The target is a DUF6457 domain-containing protein from Actinomycetes.

Target sequence: MLEEWIKAVCQELGLDPGEVDRRLVLDLARDVAHGVARPGAPLTAFLLGLAVGRGASARDAAARITEMAEGWKQEDGAPDAAQPPTGVA

Starting minibinder sequence: NSNSSADKKRKMRDFLQILKKLKKIEESDDAKEQEKLAKEVFELHAKIFDMKDFDKILKILEEALKIATPRVFKVGARNFLAALMYVMADP

This is the structural model for those sequences.
Amino acid sequence: MLEEWIKAVCQELGLDPGEVDRRLVLDLARDVAHGVARPGAPLTAFLLGLAVGRGASARDAAARITEMAEGWKQEDGAPDAAQPPTGVA
Amino acid sequence: NSNSSADKKRKMRDFLQILKKLKKIEESDDAKEQEKLAKEVFELHAKIFDMKDFDKILKILEEALKIATPRVFKVGARNFLAALMYVMADP
């Protein structure tokens, strides 16, 4: 799976993926890829790293980005494609 | 969305180049070198995903890169790697 692949590549290259940062970042990447665009996810993850490196809370910053990504899709989406006809019981 | 075997091989080669450059960012303590490496990573990333507005996106990223320190570049590179692996594995 993806996690094993990341660990193997990091081990091969001598990179330290950081387990806590990895999970948070992967959740963010999924949210951005699905809510905004796939190629935006790595770029957004890089920007998160810059913010965290300056002292921002990774959890707080990622949560705000996820909220933005979710709103991005809904701002563009139909009111509710799942709206059934009104069925008065 | 390409089914070409040659296209997949090219993307893998570009991905491996990204990994080598991210490793160099991790090993460097020179922010100007790391900035150059990061721009090269973003260019390869744009090729993998056929990004159309890369010049505009790069200008935005360049502003963030100018204030980054070596420690900050390393955190960014690690995050970039994790997200890139995710999106390349998720069709």

Nothing here is measured experimentally; all structures and binding effects are computational predictions.

## Candidate 1

What does the binder mutation L61K do to affinity? It is predicted to lower it. On helix 3, leucine touches target L43 and L47, while lysine keeps only L47. A charge probably suits this greasy patch poorly. The parent sequence, our best so far, stays unchanged.

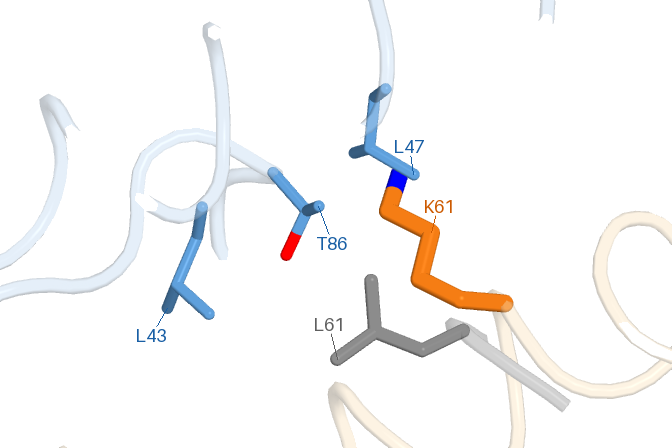
L61K near target L43 and L47, with the old side chain gray, the new one orange and target residues blue. In every panel, a dashed line is a polar contact in that particular model; some don't hold up in repeat predictions, and the text doesn't count them.

## Candidate 2

Gain, loss or no change from A82I? A predicted gain. On helix 4, alanine reaches only target V25. Isoleucine adds R22 and L26, apparently filling spare room with nonpolar surface. A82I joins the parent sequence.

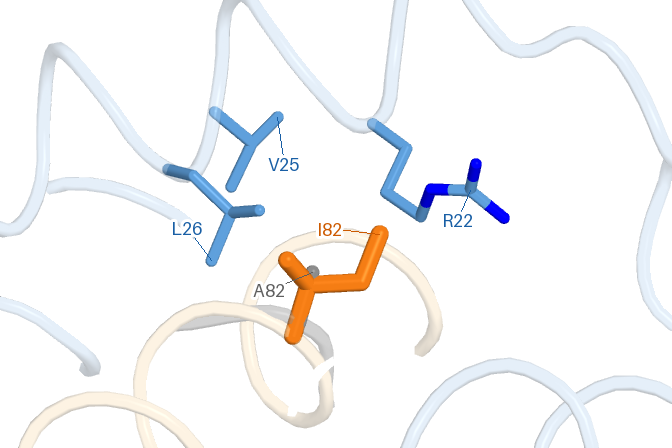
A82I beside target R22, V25 and L26.

## Candidate 3

How does F80M compare with the parent sequence? It probably underperforms. Both helix 4 side chains meet target P42 and F46, but binder N79 loses its hydrogen bond to the target's A45 backbone. The rigid ring may seat the helix better than flexible methionine.

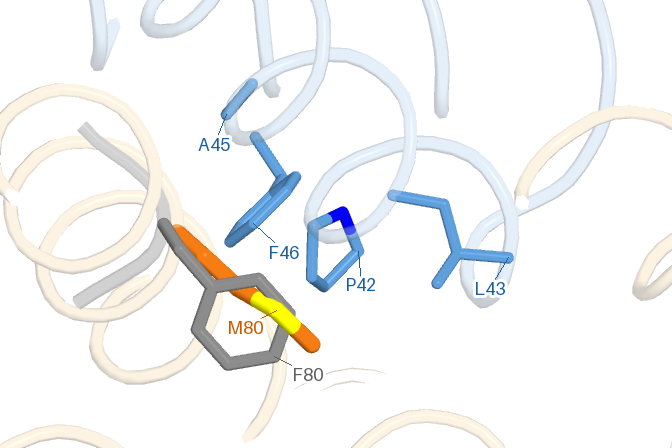
F80M with target P42, L43, A45 and F46.

## Candidate 4

Does the binder bind better with E26L+M85G? No, it is predicted to bind worse. Position 26, on helix 1, trades target L15 for V9. On helix 4, glycine gives up methionine's contacts with target W5, I6 and V9 and may loosen the helix, though neither mutation is tested alone.

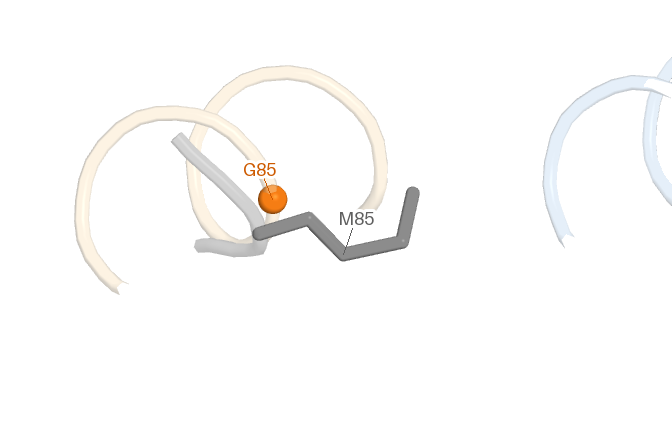
M85G, with the old binder laid onto the new pose.

## Candidate 5

Does F42Y gain or lose affinity? It loses predicted affinity. On helix 2, phenylalanine lies against target L43 and F46, whereas tyrosine retains only L43. Its hydroxyl may be hard to accommodate among these nonpolar neighbors.

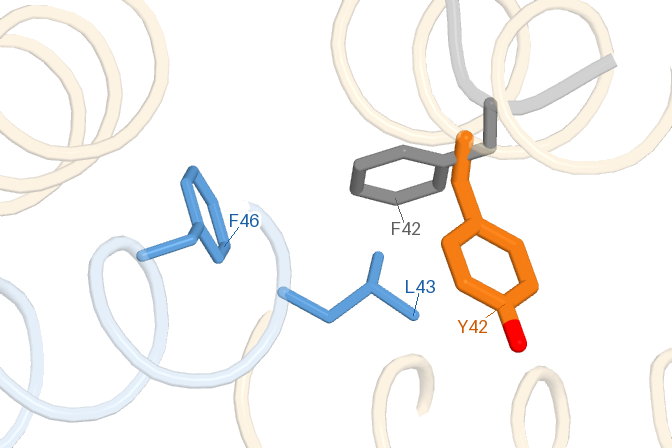
F42Y beside target L43 and F46.

## Candidate 6

Good or bad for binding: L84P? Very bad, by prediction. Leucine rests on target P42, but with proline the complex cannot be modelled reliably. Proline lacks the backbone hydrogen a helix needs, so it probably disrupts helix 4.

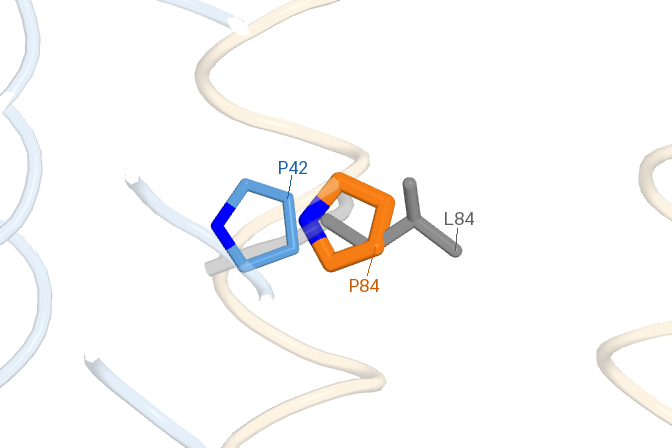
L84P near target P42.

## Candidate 7

What does G76Y do to affinity? It lowers predicted affinity sharply. This helix 4 glycine just grazes target F46, G49 and L50. Tyrosine contacts target F46, while binder F73 and F80 lose it. The bulky ring seems to crowd a place where the helices approach closely.

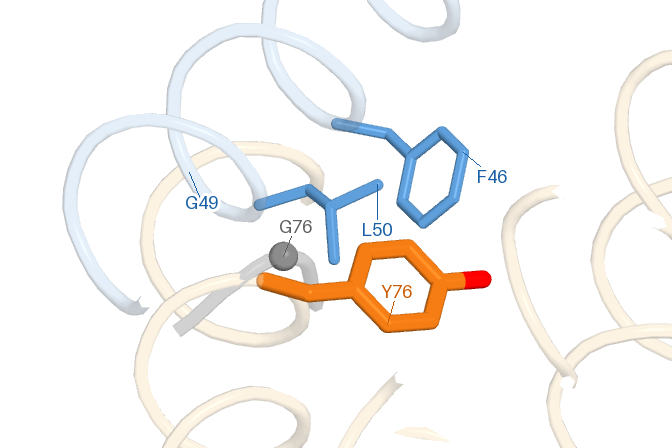
G76Y facing target F46, G49 and L50.

## Candidate 8

Gain, loss or no change from L61W? A computed loss. Tryptophan touches target L43 and L47 just as leucine does, so the contacts offer no explanation. Together with the lysine result, this suggests a preference for a moderately sized nonpolar residue.

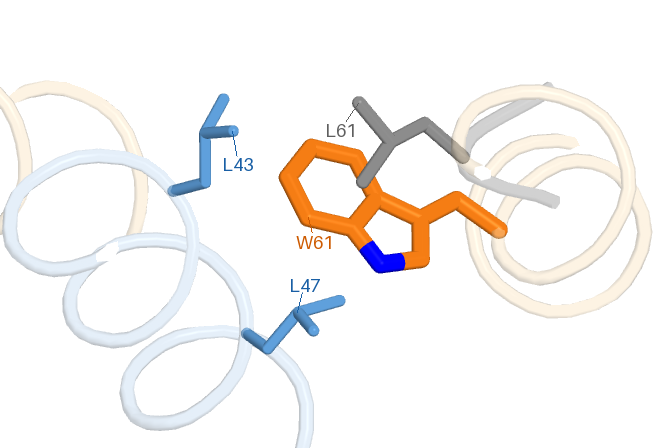
L61W beside target L43 and L47.

## Candidate 9

How does N79I+Y86E fare against the parent sequence? It probably falls short. On helix 4, isoleucine adds target V20 and G49 but gives up the hydrogen bond to A45. Further along, glutamate forms a salt bridge with target R30 but loses tyrosine's contacts with L2 and A29. The new interactions apparently fail to cover the combined losses.

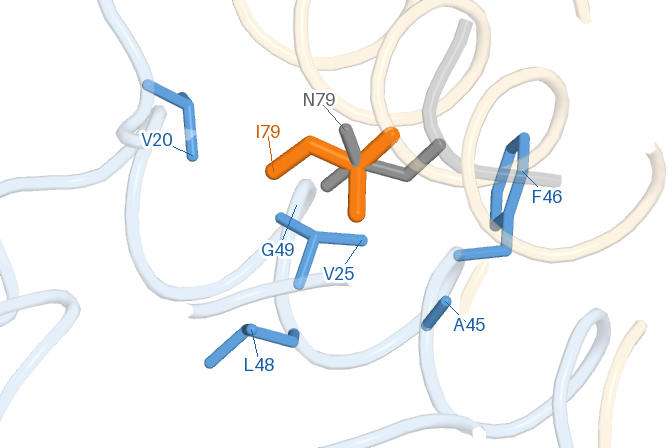
N79I among target V20, V25, A45 and G49.

## Candidate 10

Is binding better with F49W? No, it is predicted to be about the same. On helix 2, tryptophan keeps target P39 and adds R38, so an extra contact need not bring a benefit. The parent sequence keeps phenylalanine.

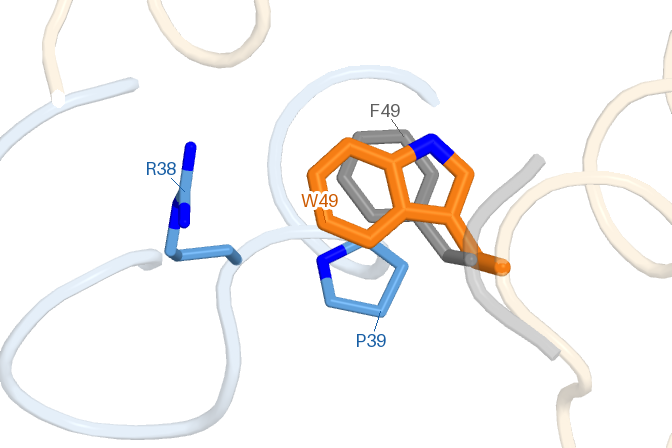
F49W beside target R38 and P39.

## Candidate 11

Does N79Y gain or lose affinity? It gains predicted affinity. Tyrosine gives up the hydrogen bond to the target's A45 backbone, but still touches V25 and A45 and adds V20, L48, G49 and V52. Broad nonpolar packing seems to outweigh the lost bond. N79Y is carried forward.

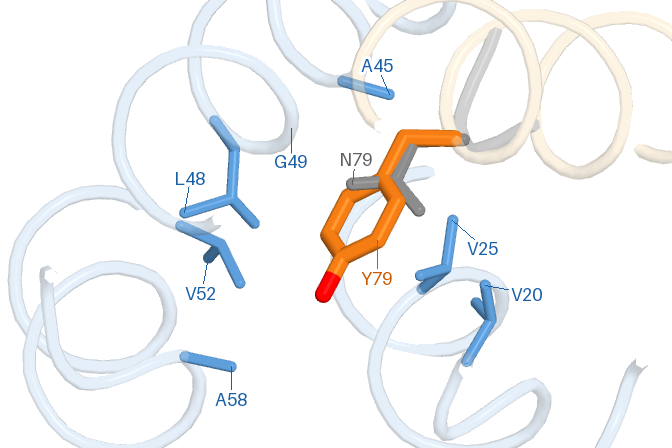
N79Y among target V20, V25, A45, L48, G49 and V52.

## Candidate 12

Good or bad for binding: L65M+D90N? Very good, by prediction. Their own contacts do not explain it: position 65 on helix 3 still touches target F46, and loop position 90 keeps its backbone hydrogen bond to target R38.

Elsewhere, binder R78 and Y79 trade target V20 for P17, and Y79 gains a hydrogen bond to target D21. That rearrangement may account for the improvement, but we cannot credit either mutation alone. Both enter the parent sequence.

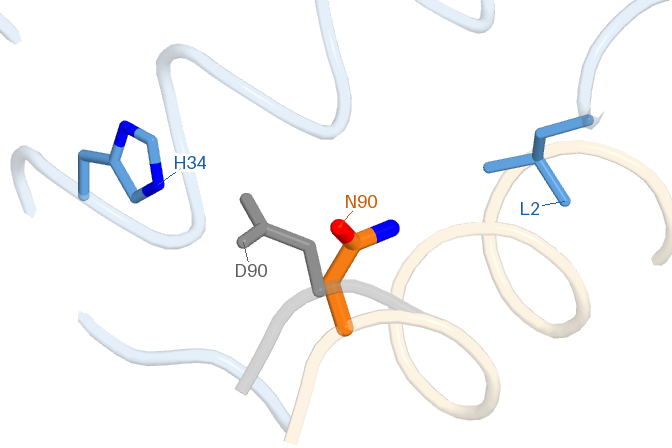
D90N near target L2 and H34.

## Candidate 13

What does Y79H+I82R do to affinity? It is expected to lower it greatly. Histidine loses target P17, V52 and the hydrogen bond to D21. Arginine loses target I6 and brings its positive charge near target R22. Reduced packing and repulsion may both contribute.

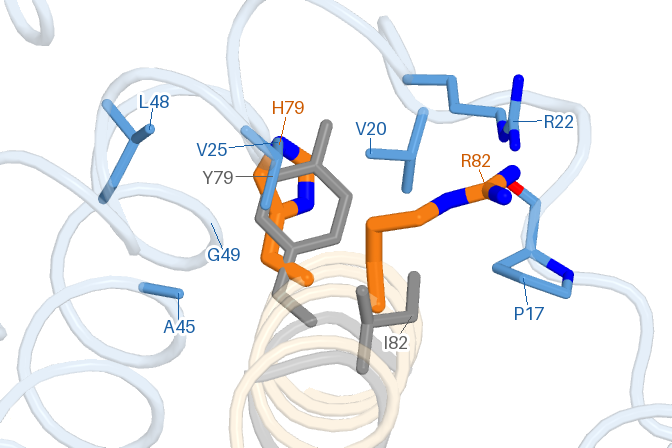
Y79H+I82R with target P17, V20, R22, V25 and A45.

## Candidate 14

Gain, loss or no change from F49L+R78D? A large predicted loss. Leucine preserves the contact with target P39. On helix 4, short aspartate scarcely reaches target L15 and P17, where arginine rests, and binder Y79 also loses P17. Arginine's length may matter, although F49L could share the blame.

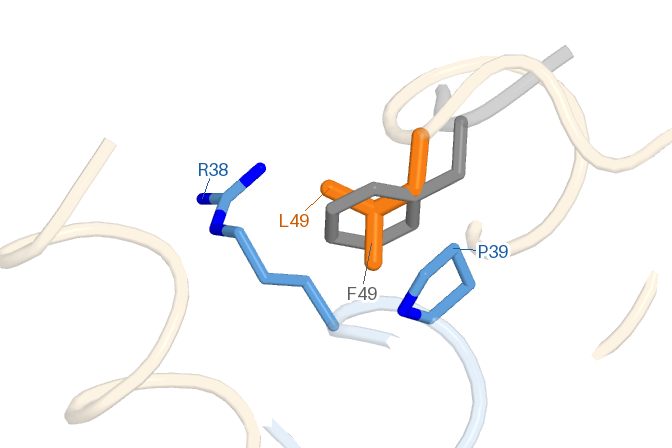
F49L beside target R38 and P39.

## Candidate 15

How does I82A compare with the parent sequence? It probably underperforms by a wide margin. Isoleucine now touches target I6, P17, R22, V25 and L26, and alanine keeps only V25. This reversal supports the idea that the site needs nonpolar bulk.

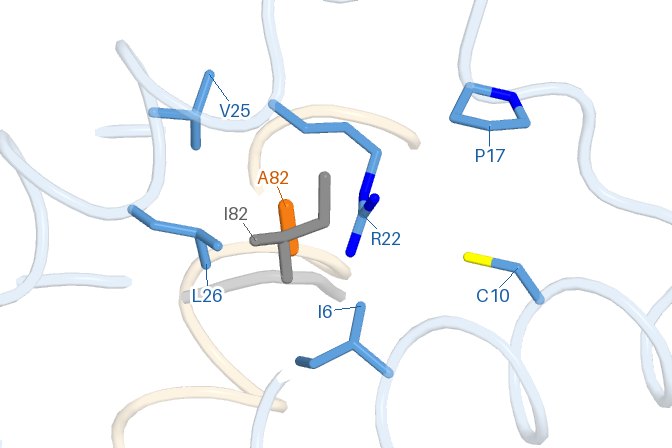
I82A among target I6, P17, R22, V25 and L26.

## Candidate 16

Does the binder bind better with F49L+A83V? No, predicted binding is much worse. Leucine again keeps target P39. On helix 4, valine adds target A29, A41 and A45 to alanine's P42, but binder Y79 loses target P17 and its hydrogen bond to D21. Valine may act as a wedge, though its effect is not separated from that of F49L.

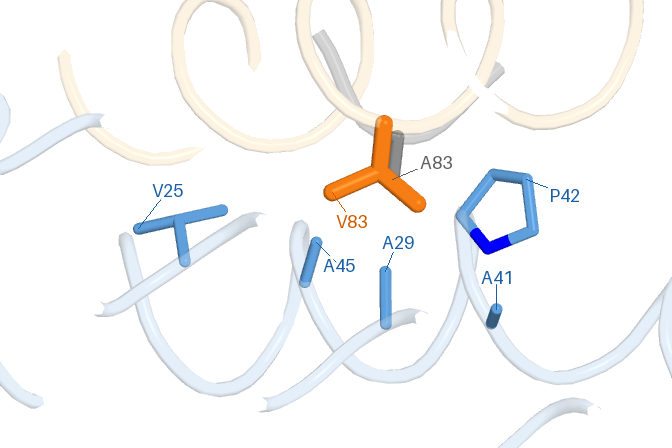
A83V among target A29, A41, P42 and A45.

## Candidate 17

Does V75N gain or lose affinity? It loses a great deal of predicted affinity. On helix 4, valine covers target G49, V52 and G53. Asparagine hydrogen-bonds to the G49 backbone but loses V52, while binder Y79 loses target P17 and D21. A polar bond seems a poor substitute for this nonpolar fit.

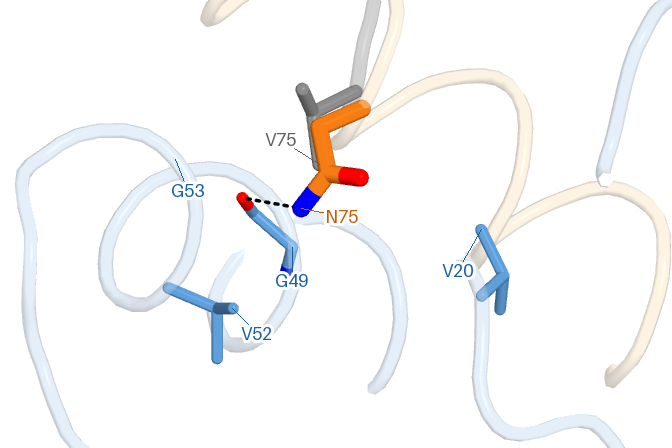
V75N near target V20, G49, V52 and G53.

## Candidate 18

Good or bad for binding: V72A+L84M? Neither, by prediction. Early in helix 4, alanine keeps target L50 and G53 but loses R54. Methionine, like leucine, rests on target P42. The pair appears to preserve enough packing, but it is not carried forward.

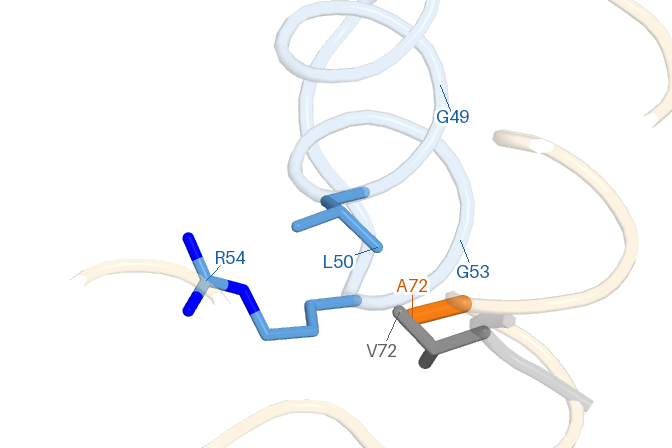
V72A near target G49, L50, G53 and R54.

## Candidate 19

What does V72E do to affinity? It leaves predicted affinity about unchanged. Glutamate keeps valine's contacts with target L50, G53 and R54 without forming a salt bridge, while binder I67 loses R54. Perhaps the charge can remain in water. The parent sequence keeps valine.

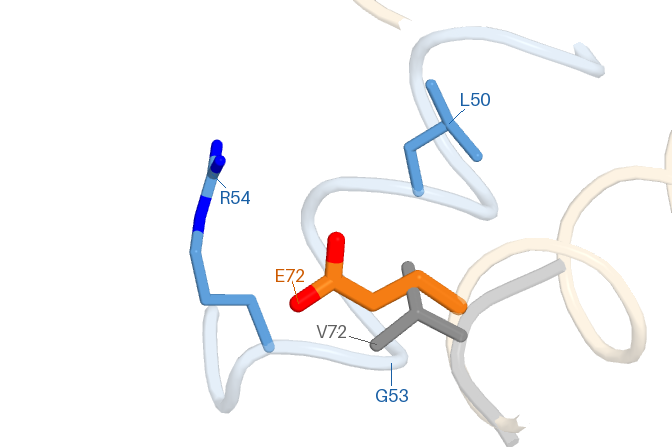
V72E beside target L50, G53 and R54.

## The resulting design

Which design comes out best? Candidate 12, carrying L65M+N79Y+A82I+D90N, is predicted to bind far better than the start, with a confidently modelled interface.

Final sequence: NSNSSADKKRKMRDFLQILKKLKKIEESDDAKEQEKLAKEVFELHAKIFDMKDFDKILKILEEAMKIATPRVFKVGARYFLIALMYVMANP

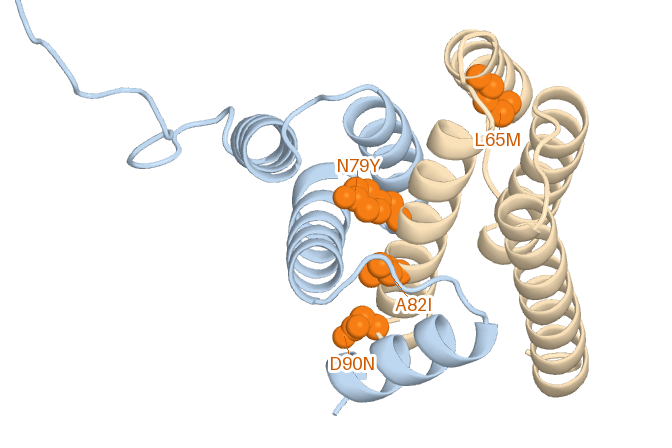
The final complex, with the target pale blue, the binder pale orange and side chains that differ from the start as orange spheres.

So what does this target want from a binder? The predictions favor a largely nonpolar interface carried by binder helix 4. They favor tyrosine at 79, which packs broadly and hydrogen-bonds to target D21, and isoleucine at 82, against target V25 and L26. Nonpolar valine suits binder position 75, phenylalanines at 42 and 80 suit target F46, and leucine is the best residue tried at 61. Binder M65, R78, A83, M85, Y86 and N90 also look worth keeping, though the evidence comes only from paired mutations. Binder position 49 tolerates tryptophan, and 72 tolerates glutamate.

The predictions argue against proline at binder position 84, a bulky ring at 76, and added polarity at 42, 61 or 75. Less certainly, they discourage enlarging binder A83 or placing a positive charge beside target R22. Above all, they favor filling available space while preserving the fit of neighboring residues.